# Designing an antibody Fv against adenylyl-sulfate kinase

The target is adenylyl-sulfate kinase from Bacteroidota: MDKSIWTDFNSFIRRNRKRFLVKQRPKVIWLTGLSGAGKTTNAVALEKAIQRKGYFTKIFDGDVIREGLNKDLGFTDEDRKENIRRIAEVTRIFMDSGLIVICSFISPNREAREMARQIIGEDKFIEVYINCPLDVCEKRDVKGLYKRARNGEIKNFTGISSPYEAPENPDLEIRTDMHDLKETTRQLIKFILPKIRFKKRRFIIV

The starting Fv, numbered sequentially along each chain: VH: EVQLVQSGAEVKKPGESLKISCKGSGYSFTYTYIGWVRQMPGKGLEWMGIIYFNDLYTRYSPSFQGQVTISADKSISTAYLQWSSLKASDTAMYYCARTRPNRVGFAFWGQGTLVTVSS VL: DIQMTQSPSSLSASVGDRVTITCRASQSIINILNWYQQKPGKAPKLLIYADSNLESGVPSRFSGSGSGTDFTLTISSLQPEDFATYYCQQYFGGPYTFGQGTKVEVK

Backbone model:
């Protein structure tokens, strides 16, 4: 459905008004990586750190989304693509409302992540690779999921029986096998804070 | 095939500088640690340090911190180990090594570079 | 620093023997421990990674086990090509330290 010029103009005005009111530049911070790599832990640490600086944020977590919005989806390739498509659309809507959105999803397929980037907008999409070697993730195995995947209780488990396609050119990489949470949080803040900090703009209201 | 090819043997005098190389081929060095390992004559393996090719982050063993410099040139998939002033005690075999993708453990090793430092 | 202590430093064995080599870490390393074999004049060869996983092409007579601080490499039936020096290595939380080695010699 094509938008009218009037509809596009009103959408632009509403987005810029909310940005001015909230005093931040909205972005989507998309964390990708293996199960157990530290995506959610780092998402929470980043959110907490920038919330203390006055930023309005929202975390979308893959498990939570599959319990509600995407509860009808399984783990076929088709369903995995649709899962990412819906998440990207909801994320874009929240971002257009002025929020900084932090997405914590395995999101193993490069093509699906690129689809999400196009839906959200290249200038708004920040791809962060939370990189932890499979062997380290598996030895950590906090939830016992790797053990269950190895004995066949879980099918199509990313890293065991289903591939993970590492980003070729992520905006930021975080090595959770080399750095502790304090250091990874510092790296995240250093990279993200300049991109979300409010910059005054002149608006001409006609 | 993944291959690590090291520069040739070196014969040096105390006080001289030296830079040895480890060139990778057959696979991208993206998301790769390259480690350096010393083996003194008749002795065991000693981890010297690593470099991460993506951001050139280095980490040294405490025994080697300030004694050597580890660096890399991403454009030619090459890591380096460098001394500003060699000592006779630097006489050893030096290996470079890397892991398999998404695995721990040094699965790939260079052939070694013998460095001899004597008067 | 995590120190890795191997024992014994050397042993004598015959073909067919069961050989056990122990590696002790100075603190817990969540079982990210590797084992290497080295023959004279050759680069080390990875045998076991992450405690118990067999590297591709390594014979099934080699096995690893352990937890926390104590790790074991076992050769179930020693073969003539297994006379070599064996090293453990912790590969968690750098530095990635090696044990001092265990030489397996013909009896």
């Amino acid at each position: 459905m094509d938008k009218s010029i009037w509809t596009d103009f009103n959408s632009f005005i509403r987005r810029n008004r909310k940005r001015f009111l909230v005093k931040q530049r909205p972005k989507v911070i998309w964390l990708t990586g293996l199960s157990g790599a530290g995506k959610t832990t780092n998402a929470v640490a980043l959110e907490k750190a920038i919330q203390r600086k006055g930023y309005f944020t929202k975390i979308f977590d893959g498990d939570v989304i599959r319990e509600g919005l995407n509860k009808d989806l399984g783990f076929t390739d088709e369903d995995r693509k649709e899962n990412i498509r819906r998440i990207a659309e909801v994320t874009r809507i929240f971002m257009d409302s002025g929020l900084i959105v932090i997405c914590s999803f395995i999101s193993p397929n490069r093509e699906a992540r690129e689809m999400a980037r196009q839906i959200i907008g290249e200038d708004k999409f920040i791809e962060v690779y939370i990189n932890c070697p499979l062997d380290v993730c598996e030895k950590r195995d906090v939830k016992g999921l790797y053990k269950r995947a190895r004995n066949g209780e879980i099918k199509n488990f990313t890293g065991i029986s289903s591939p993970y396609e590492a980003p070729e050119n992520p905006d930021l990489e975080i090595r959770t096998d080399m750095h502790d949470l304090k250091e990874t949080t510092r790296q995240l803040i250093k990279f993200i804070l300049p991109k979300i900090r409010f910059k005054k703009r002149r608006f001409i209201i006609v | 095939e993944v291959q690590l090819v090291q520069s040739g043997a070196e014969v040096k005098k105390p006080g001289e500088s030296l830079k040895i190389s480890c060139k990778g081929s057959g696979y991208s060095f993206t998301y790769t640690y390259i480690g350096w390992v010393r083996q003194m004559p008749g002795k065991g393996l000693e981890w010297m340090g690593i470099i991460y090719f993506n951001d050139l982050y280095t980490r040294y063993s405490p025994s080697f911190q300030g004694q050597v410099t580890i660096s890399a040139d991403k454009s030619i998939s090459t890591a380096y180990l460098q001394w500003s002033s060699l000592k006779a005690s630097d006489t050893a075999m030096y290996y470079c090594a890397r892991t398999r993708p998404n695995r721990v453990g040094f699965a790939f090793w260079g052939q070694g570079t013998l460095v001899t430092v004597s008067s | 620093d995590i120190q890795m202590t191997q024992s014994p430093s050397s042993l004598s064995a015959s073909v067919g023997d069961r050989v056990t080599i122990t590696c002790r870490a100075s603190q817990s390393i969540i079982n990210i421990l590797n084992w290497y074999q080295q023959k004279p004049g050759k680069a080390p060869k990875l045998l076991i990674y992450a405690d118990s996983n067999l590297e591709s092409g390594v014979p099934s007579r080699f096995s690893g086990s352990g937890s926390g601080t104590d790790f074991t490499l076992t050769i179930s039936s020693l073969q003539p090509e297994d006379f070599a020096t064996y090293y453990c290595q912790q590969y968690f939380g750098g530095p990635y330290t090696f044990g001092q080695g265990t030489k397996v010699e013909v009896k």

All structures and binding outcomes here are computer predictions, not measurements.

## Step 1: Heavy-chain tyrosine 31 to glycine and tyrosine 57 to glutamate

Heavy-chain Tyr31 rests against target Tyr129, Ala166 and Glu173 and hydrogen-bonds to the Pro167 backbone. Heavy-chain Tyr57 lies against target Met178 and His179. The predicted effect on binding is unfavorable. Glu57 gains a salt bridge to target Arg175 and a hydrogen bond to His179, but Gly31 makes no lasting contact, and losing its ring probably outweighs those gains.

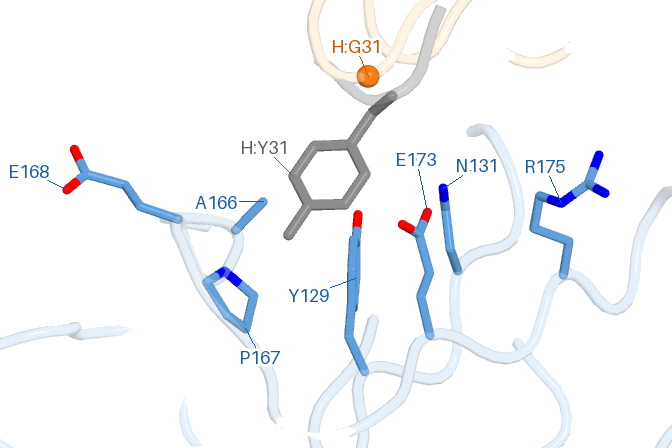
Heavy-chain tyrosine 31 to glycine near target Tyr129, Ala166, Pro167 and Glu173, with the old side chain gray, the new orange and the target blue. Dashes in these pictures mark polar contacts in a single prediction; the text follows the consensus of the predictions, so the two can differ.

## Step 2: Heavy-chain tyrosine 52 to phenylalanine and tyrosine 57 to histidine

Heavy-chain Tyr52 packs against and hydrogen-bonds to target Glu173 and Arg175, while Tyr57 meets Met178 and His179. These swaps are predicted to make the binder far less potent than the parent sequence. No reliable complex emerges. The missing Tyr52 hydroxyl is a plausible cause, though His57 may contribute.

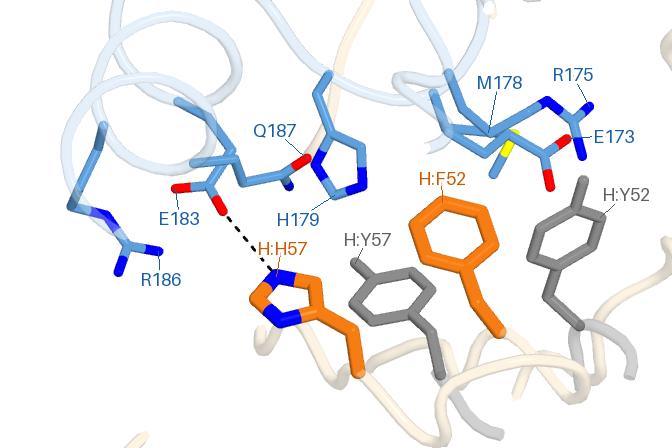
Heavy-chain tyrosine 52 to phenylalanine and tyrosine 57 to histidine, with target Glu173, Arg175, Met178 and His179.

## Step 3: Heavy-chain tyrosine 57 to glutamate and light-chain serine 52 to asparagine

Heavy-chain Tyr57 contacts target Met178 and His179, and light-chain Ser52 grazes target Lys139. Predicted binding increases, and this becomes the parent sequence. Glu57 bonds to target Arg175 and His179, heavy-chain Asp55 also pairs with Arg175, and Asn52 hydrogen-bonds to Lys139. Acidic partners likely suit that arginine, although either swap could supply the gain. Gly31 now looks like the liability in step 1.

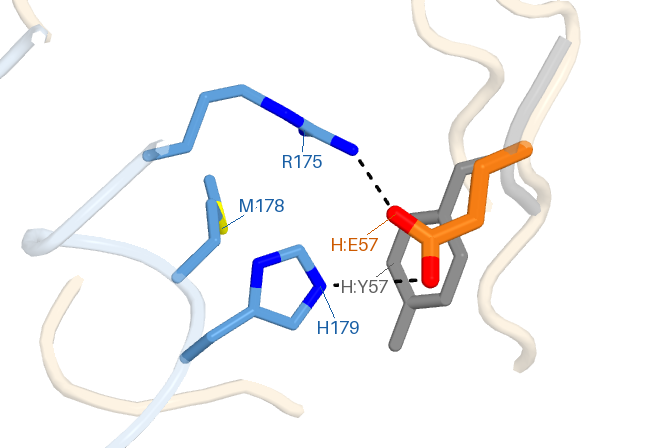
Heavy-chain tyrosine 57 to glutamate, with target Arg175, Met178 and His179.

## Step 4: Heavy-chain arginine 103 to serine and light-chain glycine 93 to lysine

Heavy-chain Arg103 forms a salt bridge with target Asp135, while light-chain Gly93 has no stable contact. Grafting these swaps onto the parent sequence loosens its predicted grip. Ser103 hydrogen-bonds to Asp135, and Lys93 finds no partner. The lost charge pair may matter, but so may replacing a flexible glycine.

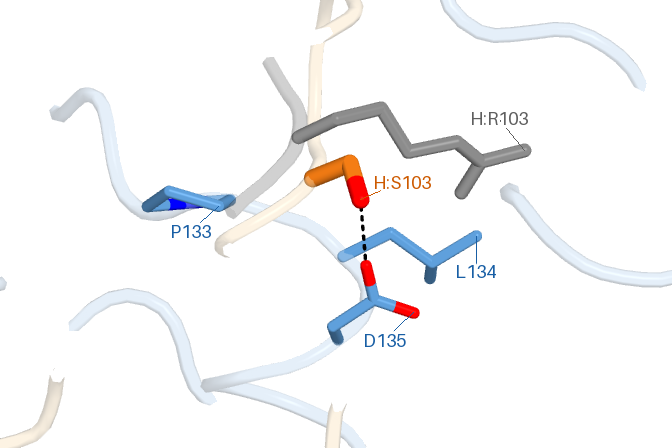
Heavy-chain arginine 103 to serine, with target Pro133, Leu134 and Asp135.

## Step 5: Heavy-chain aspartate 55 to leucine and light-chain glycine 93 to lysine

Heavy-chain Asp55 pairs with target Arg175, and light-chain Gly93 holds nothing steadily. Put simply, the variant is expected to stick much less tightly. It has no dependable pose. Since Lys93 accompanied a milder loss in step 4, suspicion falls on leucine, which cannot balance the arginine's charge.

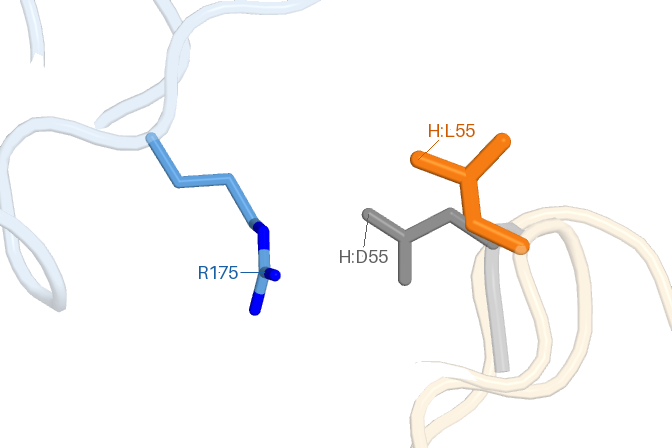
Heavy-chain aspartate 55 to leucine, overlaid on the parent pose beside target Arg175.

## Step 6: Light-chain asparagine 53 to serine and phenylalanine 92 to aspartate

Light-chain Asn53 only brushes target Lys139, and Phe92 makes no persistent contact. The computed verdict is favorable, and both swaps enter the parent sequence.

Neither new residue engages the target steadily. Elsewhere, heavy-chain Tyr33 and Tyr52 gain hydrogen bonds to target Asp177 and Asn131, respectively, and heavy-chain Ile50 returns to Met178. Light-chain Ala50 and Asn52 release target Lys139. The benefit seems indirect, perhaps a reseating of the loops.

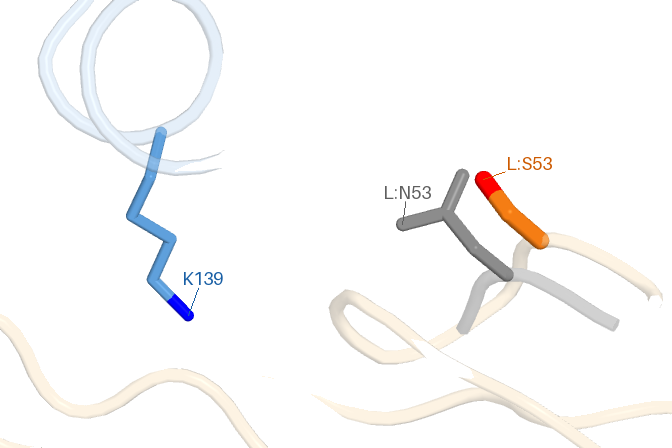
Light-chain asparagine 53 to serine, with target Lys139.

## Step 7: Heavy-chain arginine 103 to serine and light-chain glycine 93 to lysine

In the current parent sequence, heavy-chain Arg103 still pairs with target Asp135, and light-chain Gly93 skims target Asp177 and Met178. The swaps are predicted to lower potency. Ser103 again offers only a hydrogen bond, and Lys93 is idle. The heavy-chain contacts from Tyr33 to target Asp177 and from Ile50 to Met178 vanish, which may add to the cost.

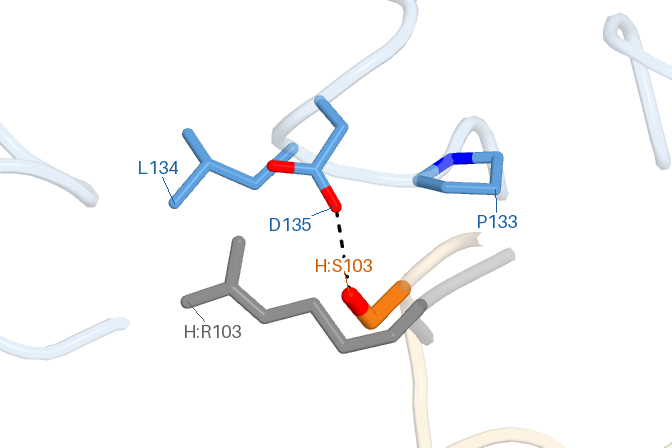
Heavy-chain arginine 103 to serine, beside target Pro133, Leu134 and Asp135.

## Step 8: Heavy-chain tyrosine 33 to tryptophan and arginine 103 to isoleucine

Heavy-chain Tyr33 hydrogen-bonds to target Arg175 and Asp177 and leans on Met178, while Arg103 holds Asp135. Predicted binding decreases sharply. The pose moves, Trp33 keeps only Met178, and Ile103 merely lies against Asp135. Both swaps remove polar bonds to charged residues, a likely source of the loss.

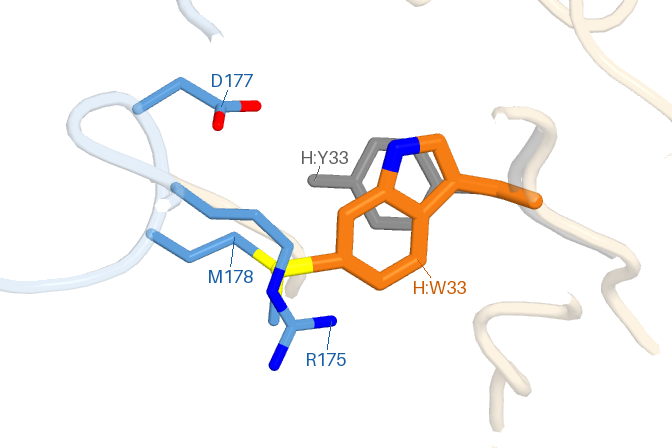
Heavy-chain tyrosine 33 to tryptophan, with target Arg175, Asp177 and Met178.

## Step 9: Heavy-chain asparagine 102 to threonine and arginine 103 to serine

Heavy-chain Asn102 hydrogen-bonds to target Asn131 and, backbone to backbone, to Leu134. Arg103 pairs with target Asp135. The modelled grip is essentially unchanged, and the parent sequence stays. Thr102 makes backbone bonds with both Leu134 and Asp135, and Ser103 hydrogen-bonds to Asp135. The salt bridge thus appears replaceable: either Thr102 compensates, or Lys93 drove the losses in steps 4 and 7.

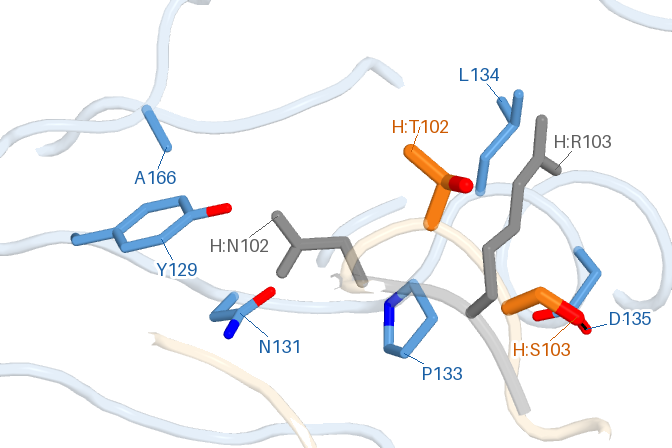
Heavy-chain asparagine 102 to threonine and arginine 103 to serine, with target Asn131, Leu134 and Asp135.

## Step 10: Heavy-chain arginine 103 to asparagine and light-chain isoleucine 30 to leucine

Heavy-chain Arg103 binds target Asp135, and light-chain Ile30 sits against target Val136 and Asp177. This variant is expected to stick far less tightly. Asn103 keeps a hydrogen bond to Asp135, but Leu30 leaves both partners for target Arg140, and heavy-chain Val104 loses its packing on Asp135. Altered branching may spoil the fit, though the swaps cannot be separated.

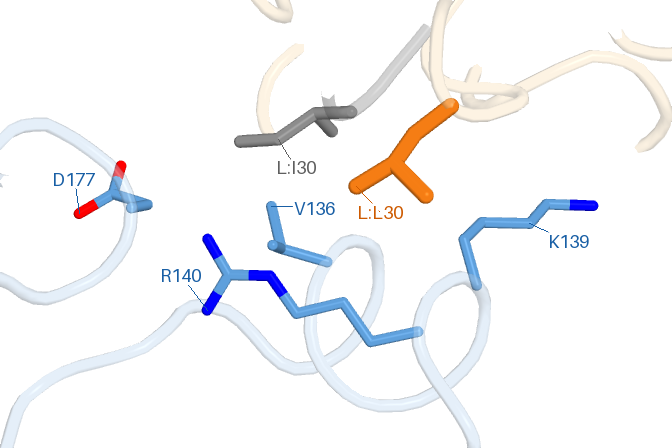
Light-chain isoleucine 30 to leucine, with target Val136, Lys139, Arg140 and Asp177.

## Step 11: Heavy-chain glutamate 57 to tryptophan and asparagine 102 to tryptophan

Heavy-chain Glu57 bonds to target Arg175 and His179, and Asn102 to Asn131 and Leu134. The prediction is strongly unfavorable. Trp57 covers target Met178 and His179, while Trp102 keeps its backbone bond and reaches Tyr164. However, Arg175 loses its salt bridges to both heavy-chain 55 and 57, and the added packing apparently cannot compensate.

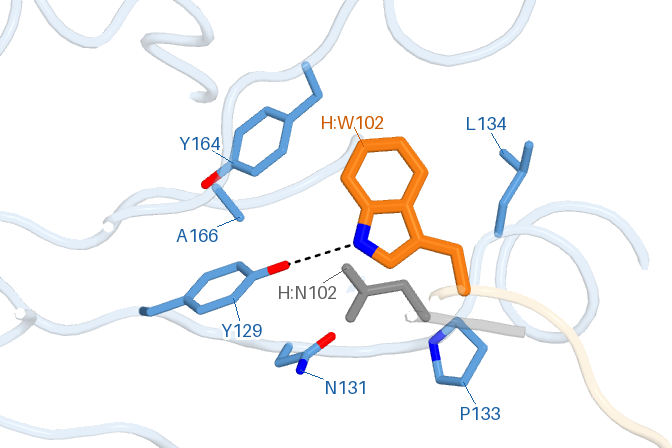
Heavy-chain asparagine 102 to tryptophan, with target Asn131, Leu134 and Tyr164.

## Step 12: Heavy-chain isoleucine 50 to phenylalanine and arginine 59 to glutamine

Both heavy-chain residues press on target Met178, and Arg59 also hydrogen-bonds to that residue's backbone and to His179. Modelled potency falls far below that of the parent sequence. Phe50 still meets Met178, but Gln59 hardly does, and heavy-chain Tyr33 loses target Asp177. Glutamine may be too short, or phenylalanine too bulky.

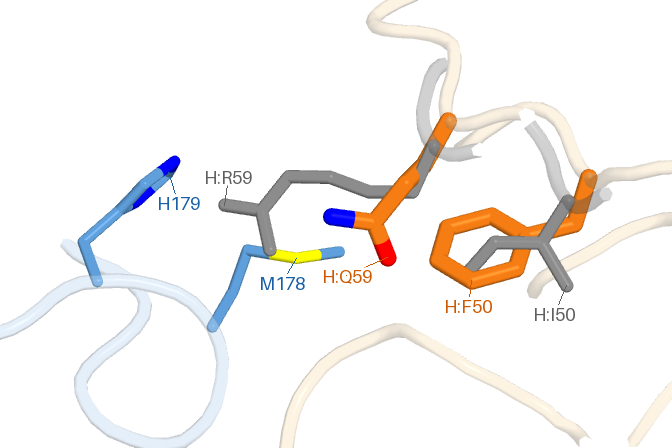
Heavy-chain isoleucine 50 to phenylalanine and arginine 59 to glutamine, with target Met178 and His179.

## Step 13: Heavy-chain arginine 103 to tyrosine and light-chain glycine 93 to tryptophan

Heavy-chain Arg103 pairs with target Asp135, while light-chain Gly93 lightly touches target Asp177 and Met178. The predicted change in binding is a large decrease. With no trustworthy pose, contacts cannot explain it, though either ring could crowd the interface.

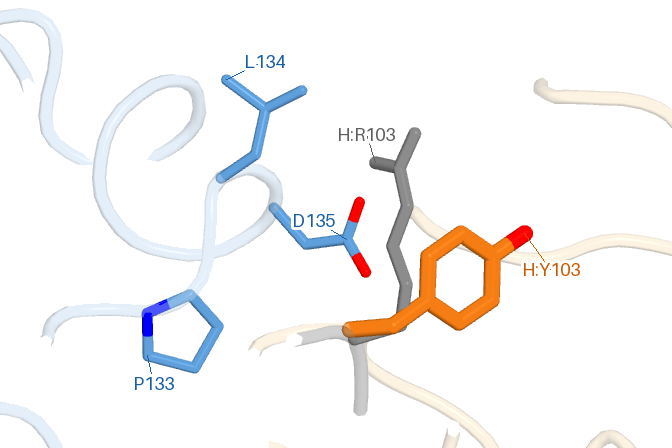
Heavy-chain arginine 103 to tyrosine, overlaid on the parent pose near target Pro133, Leu134 and Asp135.

## Step 14: Heavy-chain arginine 103 to leucine and light-chain glycine 94 to alanine

Heavy-chain Arg103 engages target Asp135, and light-chain Gly94 grazes target Met178. These swaps greatly loosen the predicted grip. Leu103 lies against Asp135 without a polar bond, Ala94 holds nothing, and light-chain Ile30 loses target Val136 and Asp177. As in step 8, a hydrophobic side chain probably suits the aspartate poorly, although alanine may also strain its loop.

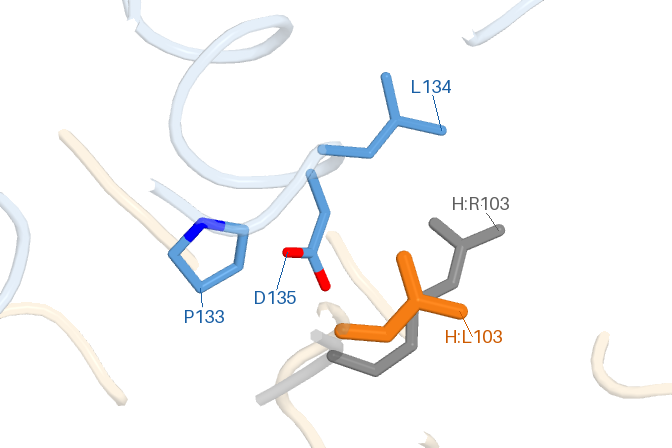
Heavy-chain arginine 103 to leucine, with target Pro133, Leu134 and Asp135.

## Step 15: Heavy-chain tyrosine 31 to tryptophan and light-chain isoleucine 32 to tyrosine

Heavy-chain Tyr31 contacts target Tyr129, Ala166, Pro167 and Glu173. Light-chain Ile32 nestles against target Asp135, Val136 and Lys139. The variant is expected to stick much more weakly. No convincing complex forms, perhaps because these sites lack room for larger side chains.

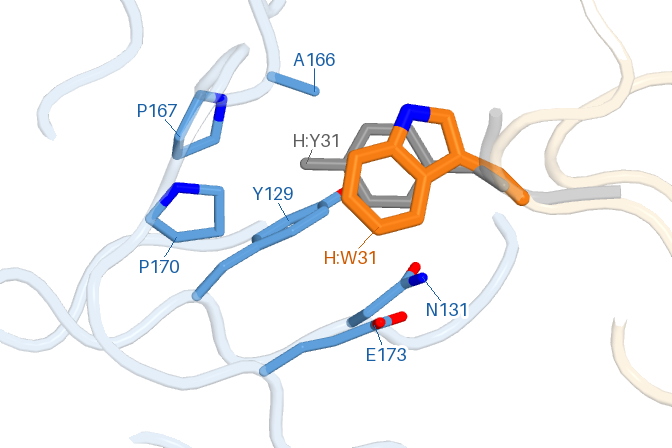
Heavy-chain tyrosine 31 to tryptophan, with target Tyr129, Ala166, Pro167 and Glu173.

## The final design

The best design comes from step 6, carrying heavy-chain Glu57 and light-chain Asn52, Ser53 and Asp92. It is predicted to bind far better than the start, with a confidently modelled interface.

Its sequence is: VH: EVQLVQSGAEVKKPGESLKISCKGSGYSFTYTYIGWVRQMPGKGLEWMGIIYFNDLETRYSPSFQGQVTISADKSISTAYLQWSSLKASDTAMYYCARTRPNRVGFAFWGQGTLVTVSS VL: DIQMTQSPSSLSASVGDRVTITCRASQSIINILNWYQQKPGKAPKLLIYADNSLESGVPSRFSGSGSGTDFTLTISSLQPEDFATYYCQQYDGGPYTFGQGTKVEVK

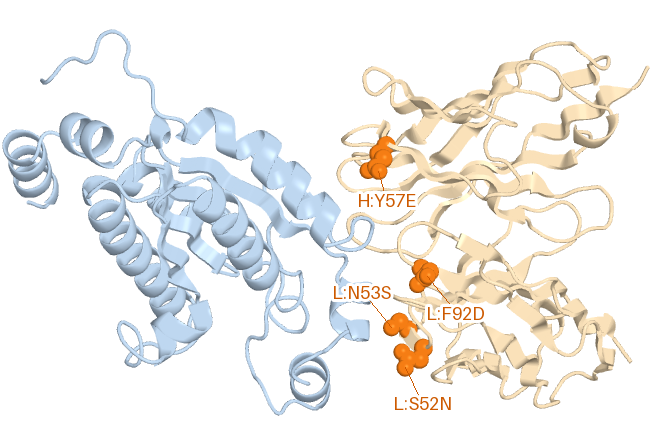
The final complex, with the target pale blue, the binder pale orange and the changed side chains as orange spheres.

## What this target wants

Because the swaps came in pairs, preferences at single positions are inferences. On the heavy chain, the predictions favor acidic residues at 55 and 57 facing target Arg175, and tyrosines at 31, 33 and 52 that combine packing with hydrogen bonds. They favor keeping Ile50 and Arg59 around target Met178. Heavy-chain 102 and 103 should offer backbone bonding to target Leu134 and a polar partner for Asp135, as both Asn102 with Arg103 and Thr102 with Ser103 do.

On the light chain, they favor isoleucines at 30 and 32 against target Val136, glycines at 93 and 94, and the indirectly helpful pair of Ser53 and Asp92. They disfavor stripping the ring from heavy-chain 31, trading salt bridges for hydrophobic contact, and adding bulky aromatics where the fit is already close.